Scientist: A tryptophan on a strand of the target, a RimI-like ribosomal protein S18 acetylase from Paenibacillus, faces an 84-residue minibinder.

The target sequence is: MALRIYTLQTLQETALWREAFAKGGLDRPIGYYADCFEANRGGTRITVLAEADGAIAGCGHVLKASGYALFREAGIAEVNDLNVLPEFRRRGVGGRLLDELEAIASRRYAPIGLGVGLDASYVPAQRMYANRGYGPDDRGLRLVRAPVEPGGLDRTADRLLYWAKALSAK

The starting binder is: MYKHPLSNPDLTPEERYYDLKLQLMVTKNVAKIGRNTDDPEIRRAAKKIVRELWEELMGTGFYHEDFLDDYDEIARYVYIEPDN

Computed backbone of the complex, before any changes:
Amino acid sequence: MALRIYTLQTLQETALWREAFAKGGLDRPIGYYADCFEANRGGTRITVLAEADGAIAGCGHVLKASGYALFREAGIAEVNDLNVLPEFRRRGVGGRLLDELEAIASRRYAPIGLGVGLDASYVPAQRMYANRGYGPDDRGLRLVRAPVEPGGLDRTADRLLYWAKALSAK
Amino acid sequence: MYKHPLSNPDLTPEERYYDLKLQLMVTKNVAKIGRNTDDPEIRRAAKKIVRELWEELMGTGFYHEDFLDDYDEIARYVYIEPDN
């Protein structure tokens, strides 16, 4: 598998990213991709894309100002929305994305952190983050409310446990 | 709804041991946050989350004697310590 990781720079790349994620079942709300492009252009977000064998395989981001207040106040940059399309999973794409995001952060933003989901479906991601030295921050639980589905059923809020890592580059 | 990752038949015993250790660490981390927070919404959420994680983990039937102290700590938090 020929894998390339690159930083989002153009609207064409944004459109390819959106199209691939829509086809792969991981589409985001309609304004999300445009908001990410504008944030990249404005310097508040760095988005990286993974391309495997000529196709978009995944994405990840570094936010200079974390959406989690305790990280923002402590100057901890946030890795956010790290996703690999199902057909490209278990091929090291997530790790390669995280390598690049950590390299970016080590040049500008140390320390770095992320929110990890608590549902059983997130265990592979938890394992990857733990193996890379991300670990507990006792202040780190955040509730993120899931959208209400048609039919009026109550939804459990997404639950994120925030872990941090000090980057070696000092 | 989902099969628990510890029940994946493709795991080796060593991989299952490390996944069990990881799940206990995550569960204890949430419990510690719940004990130490001043926010009653976070405290209630932490207790609920730890109960859910614990019951799912115990439902797998996988067990290892290295984690006896972890089991006691989590069960005590879920079933004995007050919600406040």
């Amino acid at each position: 598998m020929a894998l390339r990781i690159y930083t989002l720079q153009t609207l064409q790349e944004t459109a390819l990213w959106r199209e691939a994620f829509a086809k792969g079942g991981l589409d985001r709300p309609i304004g999300y991709y445009a908001d990410c492009f504008e944030a990249n252009r404005g310097g508040t977000r760095i988005t990286v894309l993974a391309e495997a064998d000529g196709a978009i395989a995944g994405c990840g981001h570094v936010l200079k100002a974390s959406g989690y207040a305790l990280f923002r106040e402590a100057g901890i940059a946030e890795v956010n929305d790290l996703n690999v399309l199902p057909e490209f999973r278990r091929r090291g794409v997530g790790g390669r994305l995280l390598d690049e995001l950590e390299a970016i952060a080590s040049r500008r933003y140390a320390p770095i952190g992320l929110g990890v989901g608590l549902d059983a479906s997130y265990v592979p991601a938890q394992r990857m983050y733990a193996n890379r030295g991300y670990g507990p921050d006792d202040r780190g639980l955040r509730l993120v409310r899931a959208p209400v589905e048609p039919g009026g059923l109550d939804r459990t809020a997404d639950r994120l446990l925030y872990w941090a890592k000090a980057l070696s580059a000092k | 709804m989902y099969k628990h990752p510890l029940s994946n038949p493709d795991l080796t015993p060593e991989e299952r041991y490390y996944d069990l250790k990881l799940q206990l660490m995550v569960t204890k981390n949430v419990a510690k946050i719940g004990r130490n927070t001043d926010d009653p919404e976070i405290r209630r959420a932490a207790k609920k989350i730890v109960r859910e994680l614990w019951e799912e983990l115990m439902g797998t039937g996988f067990y290892h004697e290295d984690f006896l102290d972890d089991y006691d700590e989590i069960a005590r938090y879920v079933y004995i310590e007050p919600d406040n």

How do they meet?

Colleague: Every structure and binding change here is a computational prediction, not an observation. Binder helix 1 runs from target R127 across that tryptophan, W163, to the loop around D138. Helix 2 covers target L118, L143 and R159. Each candidate mutates the baseline, meaning the best binder so far.

Scientist: Does N8D with N29I weaken binding?

Colleague: No, the pair is predicted to strengthen it and enters the baseline. Loop residue 8, previously without a steady partner, forms a salt bridge with target R90. On helix 1, I29 gives up a hydrogen bond to target W163 but stays against P136 and L161, which plausibly suit a nonpolar side chain. Either mutation could be responsible.

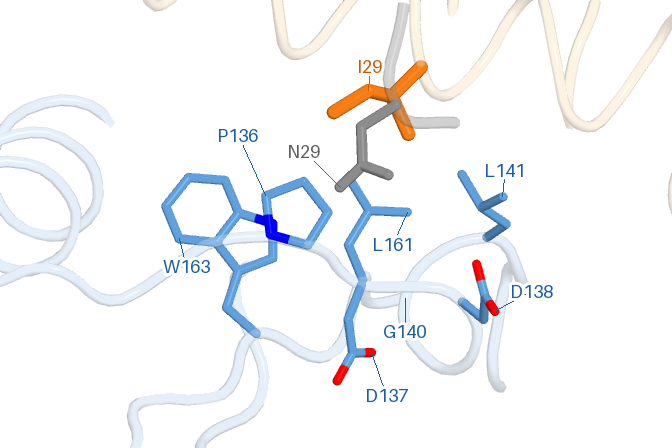
N29I is shown near target P136, L161 and W163, with the old side chain gray, the new one orange and target residues blue. Here and below, any dashes link polar atoms that lie close in one sampled model; a bond that most other predictions lack is treated as absent in the text.

Scientist: Should I prioritize a candidate with Q23H, V26A and K32R?

Colleague: No, predicted binding falls sharply, and no reliable bound arrangement emerges. In the baseline's helix 1, Q23 hydrogen-bonds to target Q126, V26 rests on W163, and K32 only grazes L141. Disturbing that bond or shrinking the valine may be the cost.

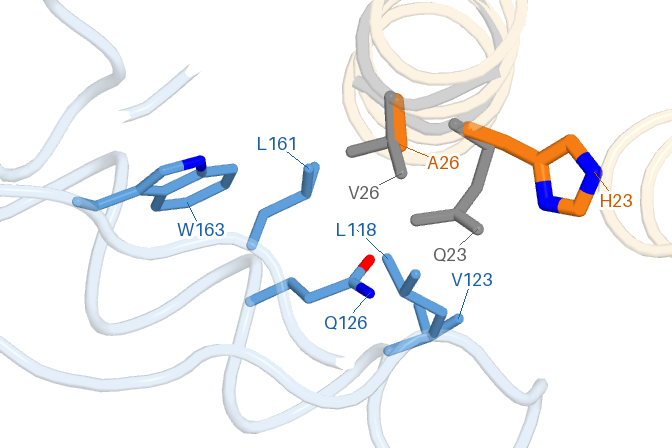
V26A and Q23H are overlaid on the baseline pose near target Q126 and W163.

Scientist: What verdict would you give I49F, L53I and E56R?

Colleague: Very unfavourable; the model cannot place this binder with confidence. On helix 2, I49 nestles against target L118, L143 and R159, while L53 and E56 merely skim the target. A phenyl ring may be too bulky there, though its effect isn't isolated.

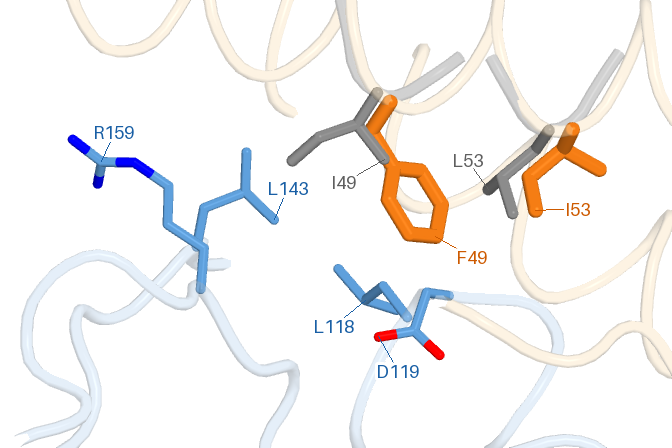
I49F and L53I are overlaid on the baseline pose near target L118, L143 and R159.

Scientist: Do D10N, Q23N and A46T do anything to binding at all?

Colleague: Yes, they greatly weaken predicted binding and leave the docking uncertain. Binder D10 has no steady partner, and A46 only brushes target L143. Asparagine is shorter than glutamine, so residue 23 may no longer reach target Q126.

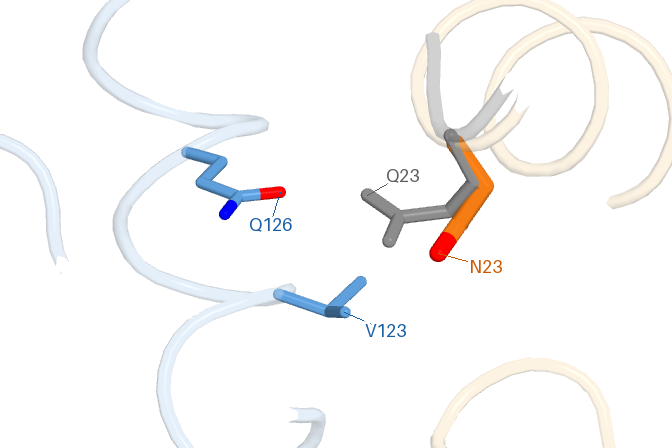
Q23N is overlaid on the baseline pose beside target V123 and Q126.

Scientist: How would binding shift if the binder took on D19L alone?

Colleague: It would likely weaken drastically, with no dependable pose. D19, on helix 1, forms a salt bridge with target R127. Leucine cannot, and this baseline appears to need that pairing.

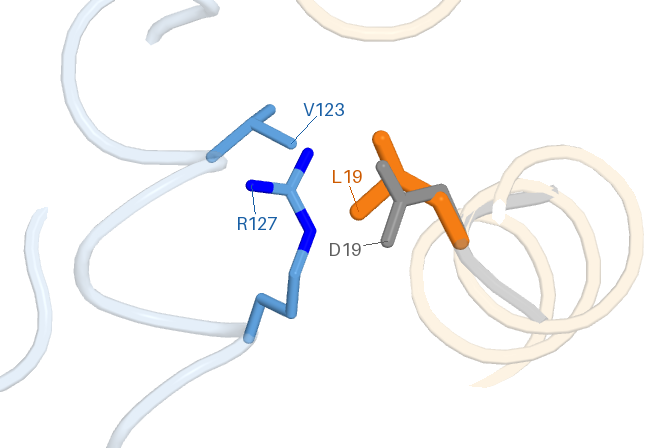
D19L is overlaid on the baseline pose beside target V123 and R127.

Scientist: Does I29R with V30S weaken binding?

Colleague: Yes, severely in the model, which finds no convincing complex. Binder I29 lies against target P136 and L161, and V30 against L118 and L143. Making both polar probably leaves that greasy surface poorly covered.

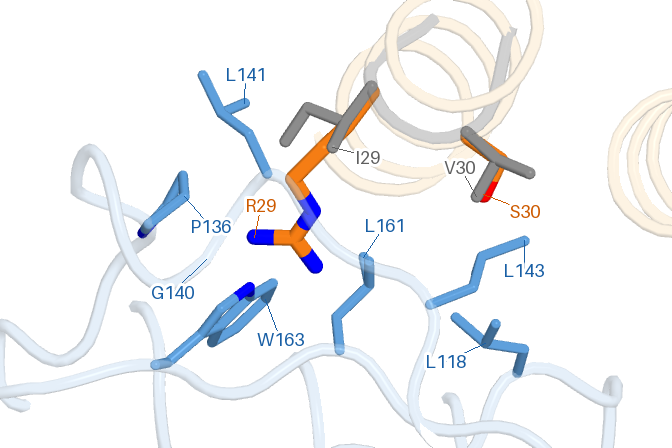
I29R and V30S are overlaid on the baseline pose near target L118, P136, L143 and L161.

Scientist: Should I prioritize D19Q with I29M?

Colleague: No, expected binding drops steeply, and the placement is unreliable. Glutamine removes the charge facing target R127, while flexible methionine may fit target P136 and L161 less snugly than isoleucine.

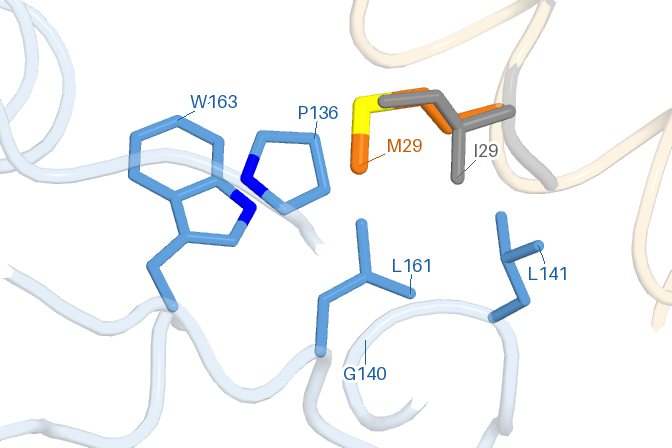
I29M is overlaid on the baseline pose near target P136, L161 and W163.

Scientist: What is your verdict on K48E?

Colleague: Very favourable; predicted binding rises greatly, and it joins the baseline. Neither side chain at this helix 2 position steadily touches the target, so direct contacts don't explain the gain. Elsewhere, binder M25 settles against target P136, and I29 and K32 against D138, while V30 and I33 leave target L143. The charge reversal might suit the target's arginines from a distance.

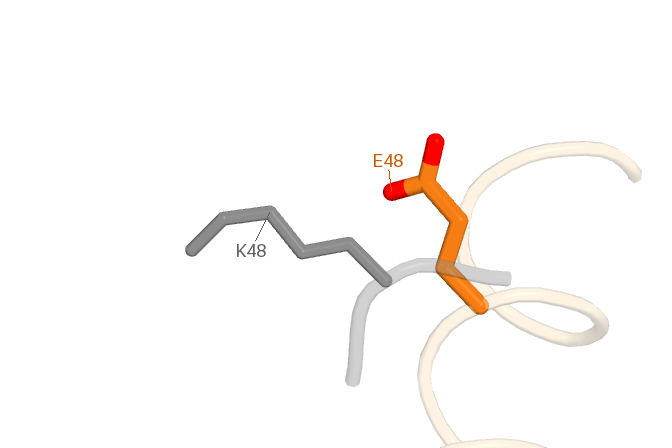
K48E is shown with no target residue close enough to draw.

Scientist: Do M1P, D19L and V78A together do anything to binding?

Colleague: Yes, they strengthen it in the prediction, and all are carried forward. L19 trades the salt bridge for packing against target V123 and R127, and binder P5 gains contact with target P124. Residues 1 and 78 have no steady target contact before or after. Since D19L alone fares badly on the earlier baseline, its effect seems to depend on context, perhaps E48 or the accompanying mutations.

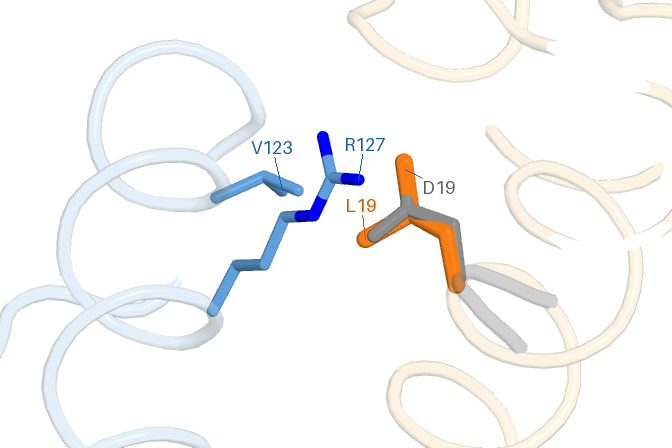
D19L is shown beside target V123 and R127.

Scientist: How would binding shift with E15R, L19I and A46G?

Colleague: It would likely weaken a great deal. On helix 1, R15 puts a positive charge near target R127 in place of a negative one, and I19 keeps R127 but loses V123. G46 gives up a faint touch on target L141 and may loosen helix 2. Any of these could contribute.

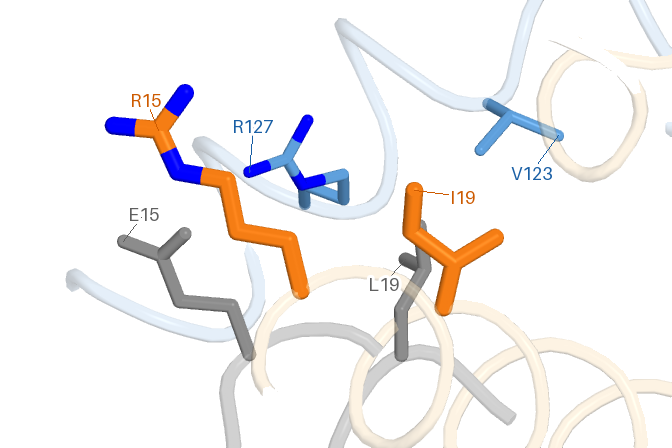
L19I and E15R are shown beside target V123 and R127.

Scientist: Does I29R with E41Q weaken binding?

Colleague: Yes, it is predicted to. R29 gains a salt bridge to target D138 and a hydrogen bond to the P136 backbone, but binder K32 stops leaning on D138. On helix 2, Q41 stays against target L143 while losing the salt bridge to R145. The new polar contacts apparently don't repay the losses.

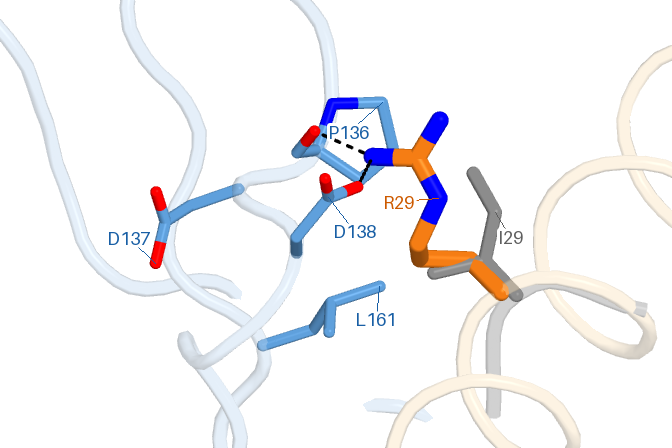
I29R is shown near target P136, D138 and L161.

Scientist: Should I prioritize E56D?

Colleague: There is no particular reason to; computed binding is about the same, so the baseline keeps E56. That glutamate hardly reaches target D119 and A120, and the shorter aspartate has no steady contact, so little seems at stake.

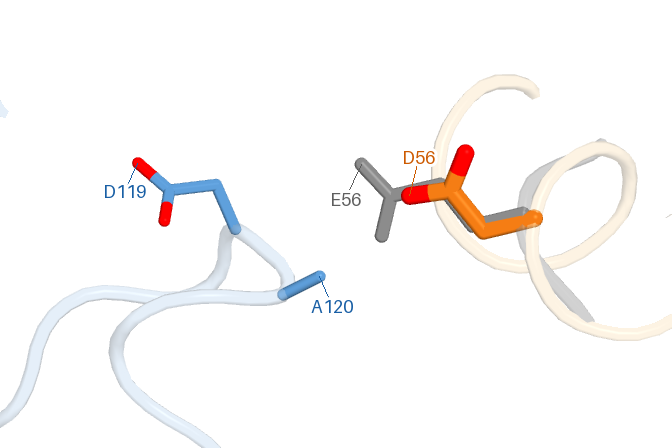
E56D is shown near target D119 and A120.

Scientist: What verdict would you give P5Y with I42A?

Colleague: Strongly unfavourable for predicted binding. In the binder's opening loop, Y5 gains a hydrogen bond to target R127 but loses proline's contact with A120. On helix 2, I42 covers target L141 and L143, whereas alanine scarcely reaches L143. Lost nonpolar packing may outweigh the new bond.

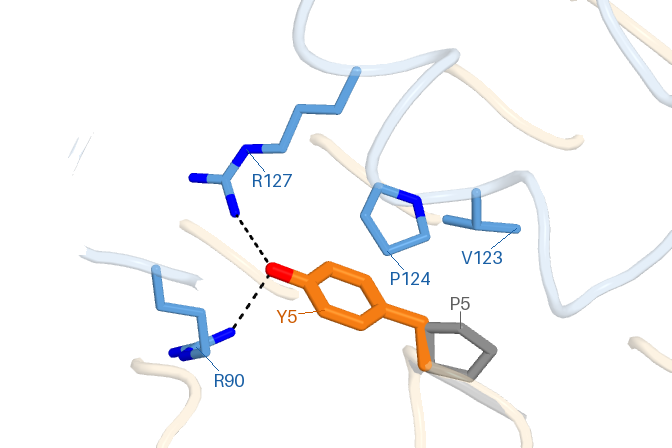
P5Y is shown near target V123, P124 and R127, with the old binder overlaid on the new pose.

Scientist: Do K28R, I29N and F62Q do anything to binding?

Colleague: Yes, modelled binding is far weaker. N29 recovers its hydrogen bond to target W163 but loses contact with D138, and binder L19 comes off target V123 and R127. Residues 28 and 62 have no steady target partner in either form, though they could affect the binder's fold.

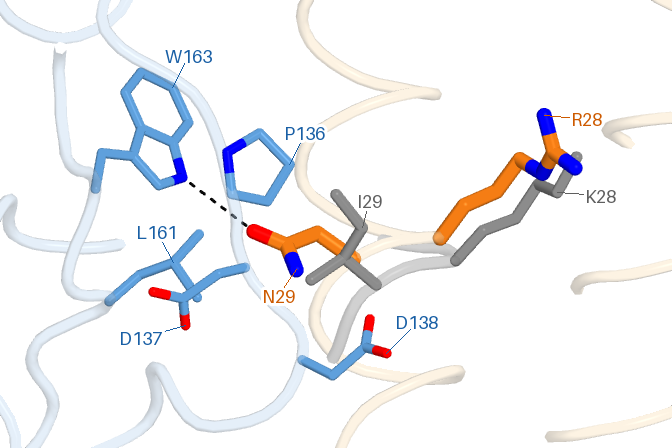
I29N and K28R are shown with target P136, D138, L161 and W163.

Scientist: How would binding shift with H4A and L22M?

Colleague: It would probably weaken sharply. Loop residue H4 rests on target A120, which alanine only grazes. M22 keeps leucine's target partners, Q126, R127 and A130, but binder M25 replaces V26 against target W163, and I29 leaves D138. Helix 1 may sit less well, though neither mutation can be singled out.

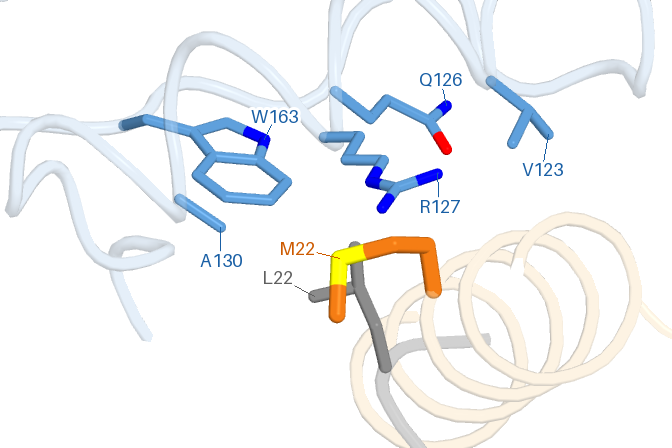
L22M is shown with target Q126, R127, A130 and W163.

Scientist: Which design comes out best overall?

Colleague: The one carrying M1P, N8D, D19L, N29I, K48E and V78A. It is predicted to bind far better than the start, with a confidently modelled interface.

Its sequence is: PYKHPLSDPDLTPEERYYLLKLQLMVTKIVAKIGRNTDDPEIRRAAKEIVRELWEELMGTGFYHEDFLDDYDEIARYAYIEPDN

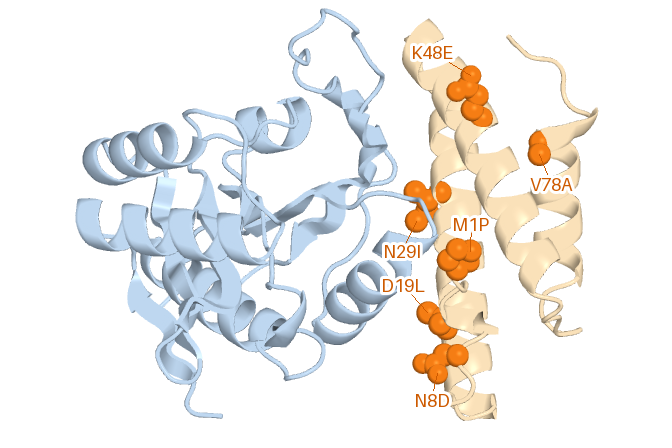
The final complex shows the target in pale blue, the binder in pale orange and side chains that differ from the start as orange spheres.

Scientist: So what does this target want from a binder?

Colleague: The predictions favour a closely fitted nonpolar face. Binder P5, L19 and L22 cover the target helix around V123 and R127, with H4 beside A120. V26 meets target W163, I29 meets P136 and L161, and V30, I33, I42, A45 and I49 cover the target's L118, L141 and L143.

Around that face, they favour binder glutamine 23 for target Q126, lysine 32 for D138, and glutamates 41 and 52 for R145 and R159. Glutamate 48 is favoured even without direct contact, while leucine in place of aspartate 19 depends on the background.

They disfavour candidates that shrink or enlarge the packed side chains, make positions 29 and 30 polar, or put positive charge beside target R127. Those warnings come from combined mutations, so each is less certain on its own.